How does a small protein grip a site made of exposed strand backbone, nonpolar side chains and arginines? Each polar group it takes out of water needs a new partner, and each nonpolar surface needs a matching shape. Here the site belongs to a 2'-5' RNA ligase from Tersicoccus, and the binder is a 68-residue minibinder.

Target: MAAPAAGSLGVVITVPGPLAAQLHQWRASFGEPASGLVPPHVTILTHGLAGDDDPAMTAVAAVATRVEPFTVVLRGAGSFLPRSPVVYLRLTAGARECVELHEGILAAGIGSAAVFPYHPHVTLAQGVDQQALDEALIRFAGFAATFPARALGVFRAGETAWEQVGEVPLGG

Starting binder: GIRVAYMKYPASVDLDEVLERATETARKILRELNRRARNGYWLLPVIIAEPSESGKHILVTAFFEEVN

Predicted complex (target, then binder):
Amino acid sequence: MAAPAAGSLGVVITVPGPLAAQLHQWRASFGEPASGLVPPHVTILTHGLAGDDDPAMTAVAAVATRVEPFTVVLRGAGSFLPRSPVVYLRLTAGARECVELHEGILAAGIGSAAVFPYHPHVTLAQGVDQQALDEALIRFAGFAATFPARALGVFRAGETAWEQVGEVPLGG
Amino acid sequence: GIRVAYMKYPASVDLDEVLERATETARKILRELNRRARNGYWLLPVIIAEPSESGKHILVTAFFEEVN
């Protein structure tokens, strides 16, 4: 999975601090390179607009007001193999809300149609060898977590890292 | 500030039921934390459930974060 071009905009639900810290440690334990790490998140949309982002931010904020804060439940792990060497945590609650946000932002003219169906997830392991992917799948088969989603984070891809450039509340 | 609550359930309890029970317990704790809060409030918790090393239990940790 190629890194997005510098200047790309990412709209995400950020995993809260306590869970994010643990996910970060787990990803590191699987051998994921530390440099270039993105904070744990559920991607809503990635958009490759160049230049001024004010219209995109306005549209994202408007869509966010239409979706009330919701609970995300992560339950167990899956993989995108053989298509992509990624192991992820499954959403068993909150996926519908993520889809609604994704589609609403696309309908506002931000981003482009996906090559394949949008599948909200939290990446657990990527950029690691097959043994680490297998270990992650086994270790997290019985894992579960819940967290409140209260806002969308907006990030911009830099040369080496994503930087947060905004945050918009859900429900207004 | 951050407060942490620990809960433990037999592995025989379905994980969905564990999450439901843990969430209910966490809501009770949250109400008490907010009753005692003076200048701020405590946010809805983050809850993490994972099997114990022995496999005999499901260990649950609830994290509460205060906003002042």
């Amino acid at each position: 999975m190629a890194a997005p071009a510098a200047g790309s905009l990412g709209v995400v639900i950020t995993v809260p601090g306590p869970l994010a810290a643990q996910l970060h440690q787990w990803r590191a334990s699987f051998g994921e390179p530390a440099s270039g790490l993105v904070p744990p998140h559920v991607t809503i949309l990635t958009h490759g607009l160049a230049g001024d982002d004010d219209p995109a931010m306005t549209a994202v904020a408007a869509v966010a007001t239409r979706v009330e804060p919701f609970t995300v439940v992560l339950r167990g792990a899956g993989s995108f193999l053989p298509r992509s060497p990624v192991v992820y945590l499954r959403l068993t609650a909150g996926a519908r809300e993520c889809v609604e946000l994704h589609e609403g932002i696309l309908a506002a003219g931000i981003g482009s149609a996906a090559v394949f169906p949008y599948h909200p997830h939290v990446t657990l392991a990527q950029g690691v060898d097959q043994q680490a992917l297998d270990e992650a799948l086994i270790r997290f088969a019985g894992f579960a977590a819940t967290f409140p989603a209260r806002a969308l984070g907006v990030f911009r891809a830099g040369e080496t890292a994503w930087e947060q450039v905004g945050e918009v509340p859900l429900g207004g | 500030g951050i407060r942490v609550a620990y809960m433990k359930y037999p592995a025989s309890v379905d994980l969905d039921e564990v999450l439901e029970r843990a969430t209910e317990t966490a809501r009770k704790i949250l109400r008490e934390l907010n009753r005692r809060a003076r200048n701020g409030y405590w946010l809805l918790p983050v809850i993490i459930a994972e099997p114990s090393e022995s496999g005999k239990h499901i260990l649950v940790t609830a994290f509460f974060e205060e906003v002042n």

All structures and binding outcomes here are computed predictions, with nothing measured in an assay. The starting binder is our first running best.

## L19K and L43D

Binder Leu19, in the first helix, rests on target Ala144, and Leu43, in the second strand, on target Arg150. Would the L19K, L43D mutant bind better or worse than the running best?

Prediction: far worse. No reliable pose emerges. Charging a nonpolar contact may be costly, but either mutation could be responsible.

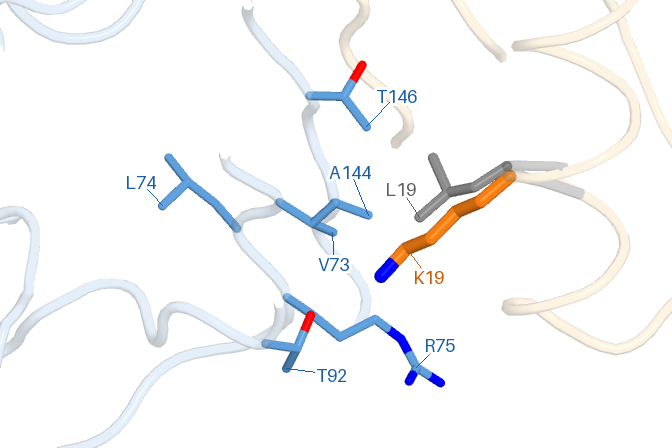
L19K laid onto the earlier pose near target Arg75 and Ala144, with the old side chain gray, the new one orange and target residues blue. Dashes in these pictures mark polar contacts in a single prediction; only those that persist from model to model count as bonds in the text.

## D16Q and I48V

Binder Asp16 forms a salt bridge with target Arg75, while Ile48 lies against target Leu19 and Phe143. Is the D16Q, I48V mutant a stronger binder?

Prediction: no, weaker. Gln16 only grazes the arginine, and Val48 keeps the phenylalanine but loses the leucine. Both losses plausibly contribute.

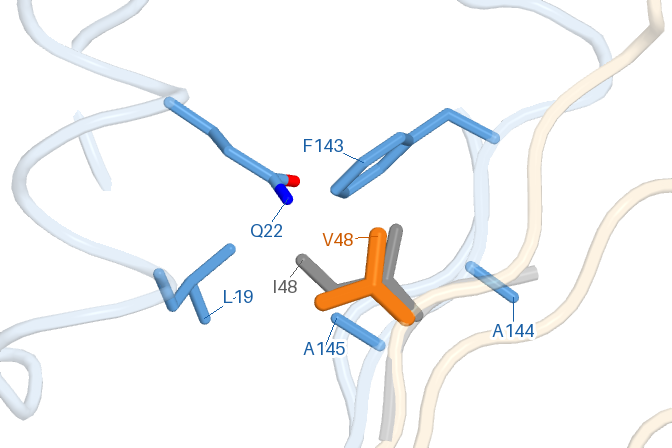
I48V beside target Leu19 and Phe143.

## T23V

Binder Thr23, in the first helix, has no lasting target contact. Is T23V favourable for binding?

Prediction: neutral. Val23 makes no lasting contact either, which probably explains the tie. Threonine stays.

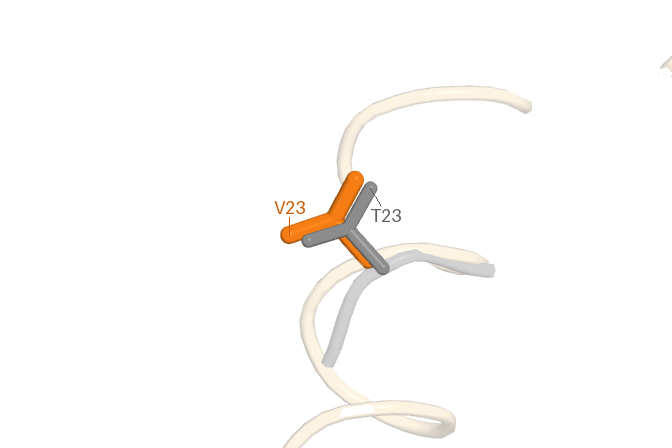
T23V, with no target residue close enough to draw.

## A49G and P51V

Binder Ala49 nestles against target Ala144, their backbones hydrogen-bonded, and Pro51 brushes target Gly142. Would A49G with P51V bind better or worse?

Prediction: far worse. The binder cannot be confidently placed. Glycine may loosen the pairing strand, though replacing the proline could also matter.

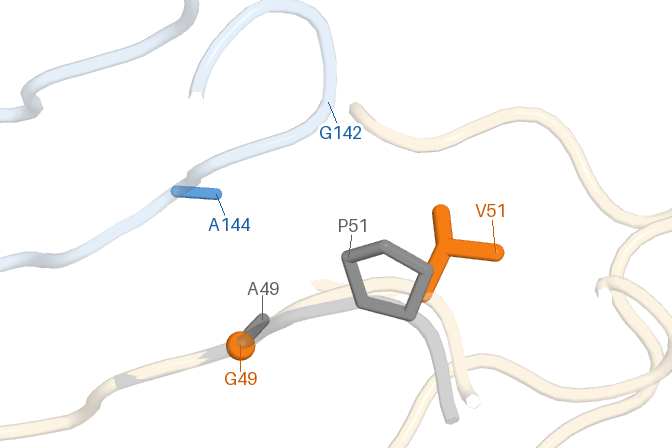
A49G and P51V near target Gly142 and Ala144.

## L44Y and I47L

Binder Leu44 sits on target Pro148, and Ile47 shares a backbone hydrogen bond with target Thr146. Do L44Y and I47L strengthen binding?

Prediction: no, they weaken it. Leu47 keeps the bond, but Tyr44 merely skims target Pro148 and Arg150, suggesting poorer packing as one cause.

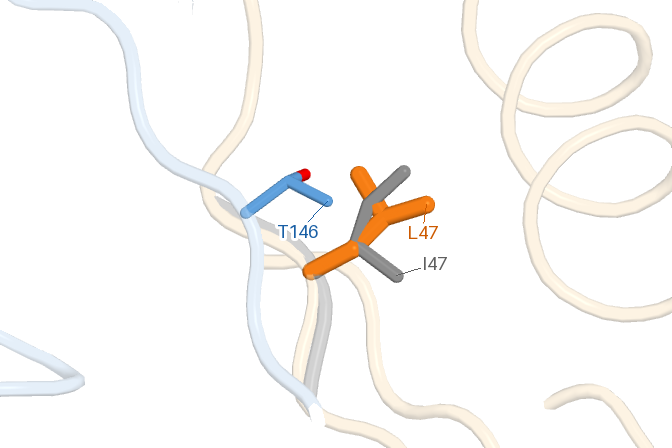
I47L beside target Thr146.

## I47G and F63Y

Binder Ile47 pairs with target Thr146, while Phe63, in the third strand, covers target Pro18. Is I47G with F63Y favourable?

Prediction: no, strongly unfavourable. The complex has no dependable arrangement. A floppier strand or an awkwardly placed hydroxyl could be to blame.

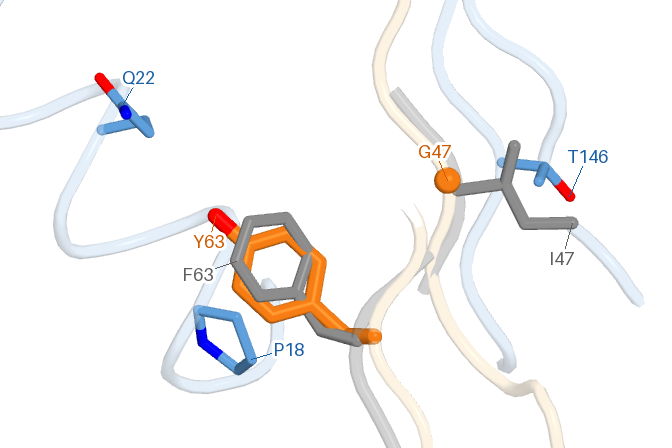
I47G and F63Y with target Pro18, Gln22 and Thr146.

## L15N and A49S

Binder Leu15, in the first helix, leans on target Arg75 and Ala144, and Ala49 meets the same alanine. Would L15N with A49S bind better or worse?

Prediction: far worse. No pose is convincing, perhaps because polar groups now face a patch that offers little to replace their water.

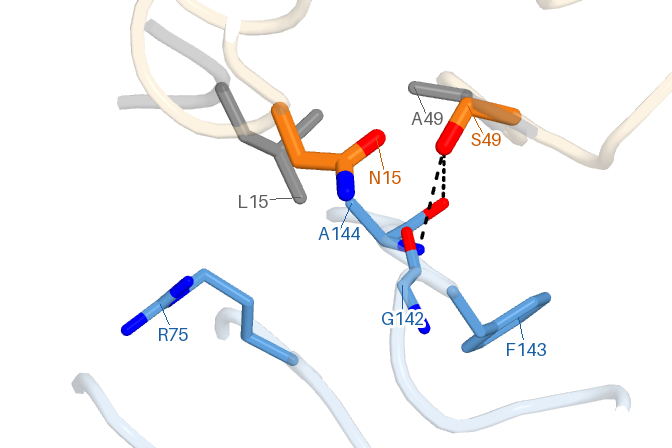
L15N and A49S near target Arg75 and Ala144.

## L15N and I48L

Binder Leu15 contacts target Arg75 and Ala144, and Ile48 contacts target Leu19 and Phe143. Is the L15N, I48L mutant stronger?

Prediction: no, much weaker. Again the placement is uncertain. Suspicion falls on the recurring L15N, but it is never tested alone.

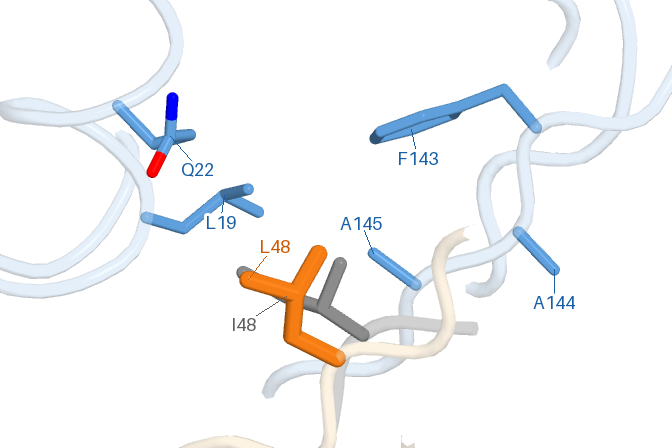
I48L beside target Leu19 and Phe143.

## P45Y

Binder Pro45, in the second strand, lightly touches target Thr146, Phe147 and Pro148. Could you say whether P45Y is favourable?

Prediction: yes, favourable, and it becomes the running best. Tyr45 lies against target Pro16, Pro18 and Pro148. Binder Val46 trades target Phe147 for Pro18, and binder Glu65 gains a salt bridge to target Arg150. Aromatic rings suit proline surfaces, though freeing the strand from its own proline may also help.

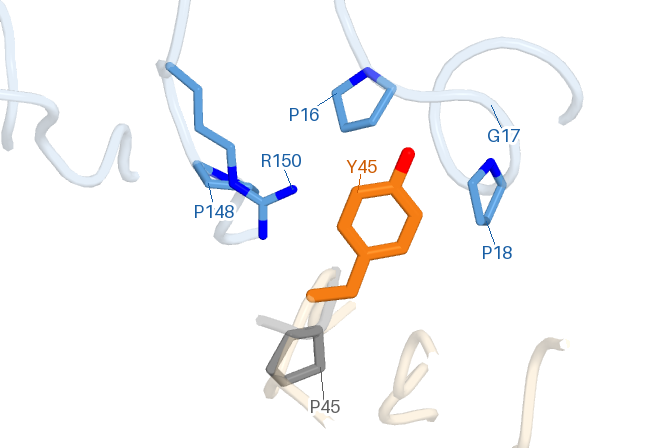
P45Y among target Pro16, Pro18 and Pro148.

## E50D and E65D

Binder Glu50 hydrogen-bonds to target Gln22, and Glu65, in the third strand, pairs with target Arg150. Would E50D with E65D bind better or worse?

Prediction: worse. Asp50 forms a salt bridge with target Arg139 and meets target Phe143, but Asp65 has no steady partner. The contacts lost on shortening apparently outweigh those gained.

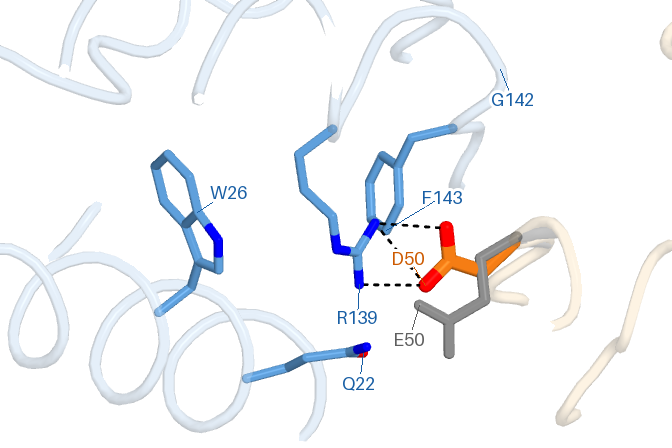
E50D near target Gln22, Arg139 and Phe143.

## L15K and F63R

Binder Leu15 now rests on target Arg75, Gly142 and Ala144, and Phe63 on target Pro18. Do L15K and F63R make a stronger binder?

Prediction: no, a far weaker one. No trustworthy pose remains. Both mutations put positive charge at packing positions, one beside a target arginine, so either could be disruptive.

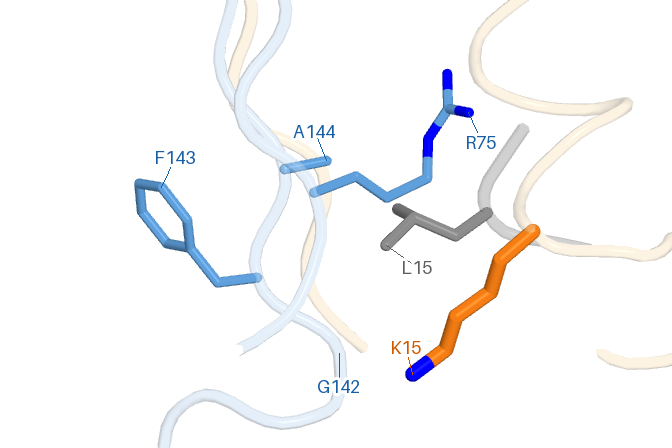
L15K near target Arg75, Gly142 and Ala144.

## Y45M and E50Q

Binder Tyr45 spans target Pro16, Pro18 and Pro148, and Glu50 bonds to target Gln22. Is Y45M with E50Q favourable?

Prediction: yes, and both mutations join the running best. Met45 rests on target Pro18, while Gln50 only brushes target Gln22, Gly142 and Phe143. Binder Leu43, Val46 and Ile47 gain packing against target Arg150, Phe147 and Thr146, respectively. Binder Leu15 loses target Gly142, Ile48 loses target Gln22, and Glu65 loses its salt bridge. The strand may sit better overall, but neither mutation can be credited alone.

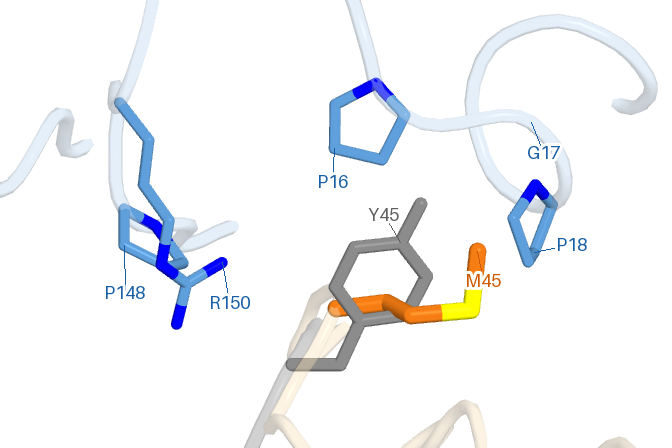
Y45M near target Pro16, Pro18 and Pro148.

## L43Y and I48E

Binder Leu43 lies along target Arg150, and Ile48 against target Leu19 and Phe143. Would L43Y with I48E bind better or worse?

Prediction: far worse. Tyr43 scarcely reaches the arginine, and Glu48 keeps the leucine but loses the phenylalanine. A carboxylate on this nonpolar patch is a likely cost, though not an isolated one.

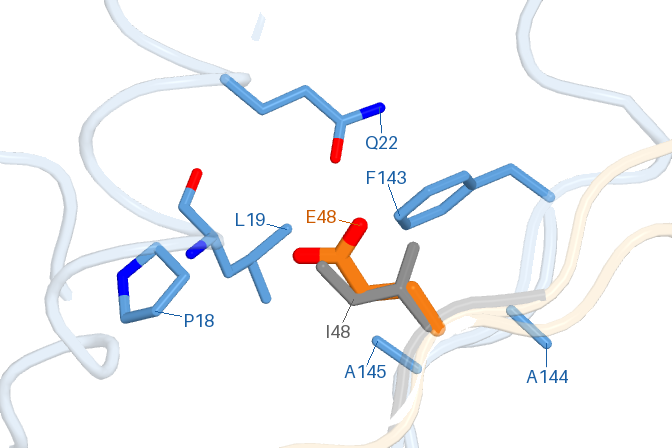
I48E beside target Leu19 and Phe143.

## T23V revisited

Binder Thr23 now grazes target Thr146. Does T23V give a stronger binder in this setting?

Prediction: no, about equivalent. Val23 touches it just as faintly, probably too little to matter, and is not kept.

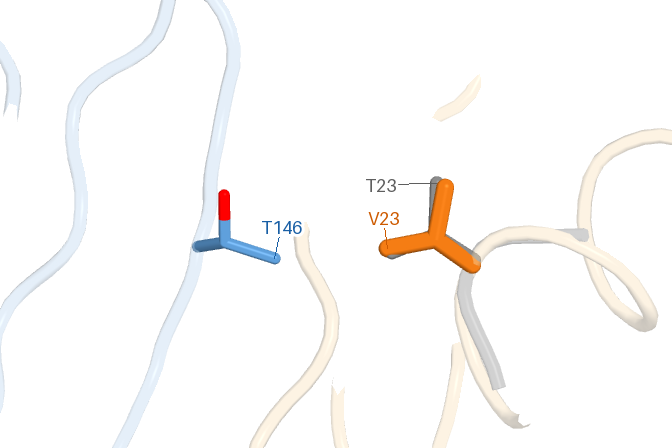
T23V near target Thr146.

## M45E and Q50E

Binder Met45 sits on target Pro18, and Gln50 skims target Gln22, Gly142 and Phe143. Are M45E and Q50E favourable together?

Prediction: no, unfavourable. Glu45 contacts target Pro16 and Pro18, while Glu50 gains a hydrogen bond to target Gln22 and a salt bridge to target Arg139. Holding a charge against prolines may cost more than those bonds repay.

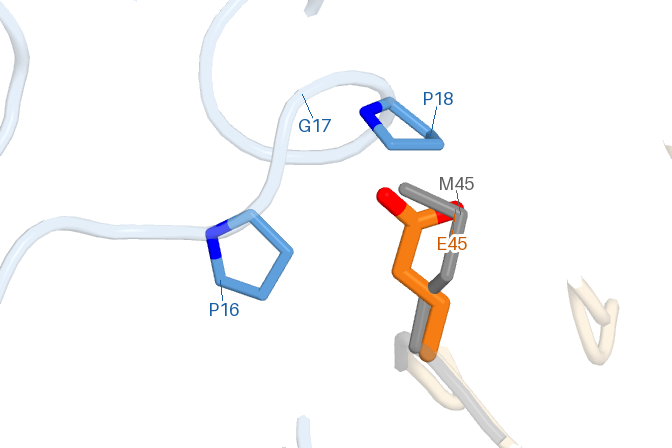
M45E beside target Pro16, Gly17 and Pro18.

## V4I and L43R

Binder Val4, in the first strand, has no steady target contact, and Leu43 leans on target Arg150. Would V4I with L43R bind better or worse?

Prediction: better, and both are kept. Ile4 still lacks a steady contact, Arg43 lies against target Arg150 despite their like charges, and binder Gln50 gains a hydrogen bond to target Arg139. Arginines can stack, but these contacts do not clearly explain the gain.

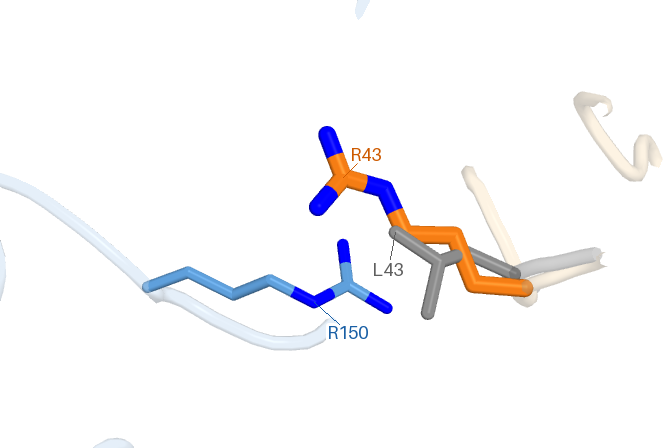
L43R beside target Arg150.

## What the target asks for

The overall best carries V4I, L43R, P45M and E50Q. It is predicted to bind far better than the start, with a confidently modelled interface.

Final binder: GIRIAYMKYPASVDLDEVLERATETARKILRELNRRARNGYWRLMVIIAQPSESGKHILVTAFFEEVN

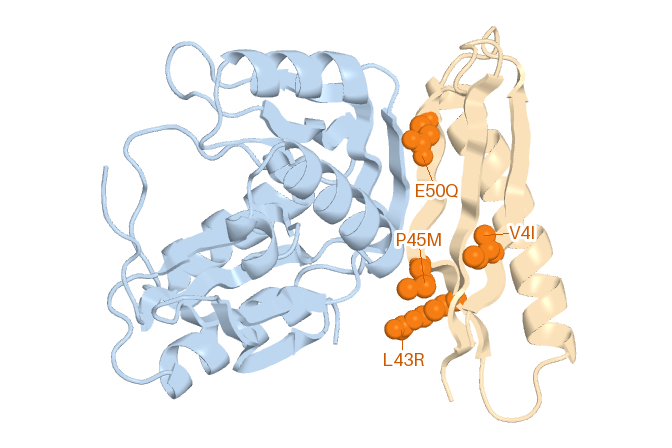
The final complex, with the target pale blue, the binder pale orange and side chains changed from the start as orange spheres.

The predictions favour a binder strand whose Ile47 and Ala49 pair with the backbone of target Thr146 and Ala144. Around it they favour nonpolar side chains: binder Ile48 on target Leu19 and Phe143; Val46 on target Pro16, Pro18, Leu19 and Phe147; Met45 and Phe63 on target Pro18; and binder Leu15 and Leu19 on target Ala144. Polar links complete the modelled interface, with binder Asp16 meeting target Arg75, Gln50 meeting target Arg139, and the Leu44 backbone meeting target Arg150, beside which binder Arg43 is accommodated.

They disfavour glycine in the pairing strand and polar or charged replacements at binder positions 15, 19, 48 and 63, as well as glutamate at 45. These warnings all come from paired mutations, so each is an inference. An added salt bridge does not by itself ensure better predicted binding.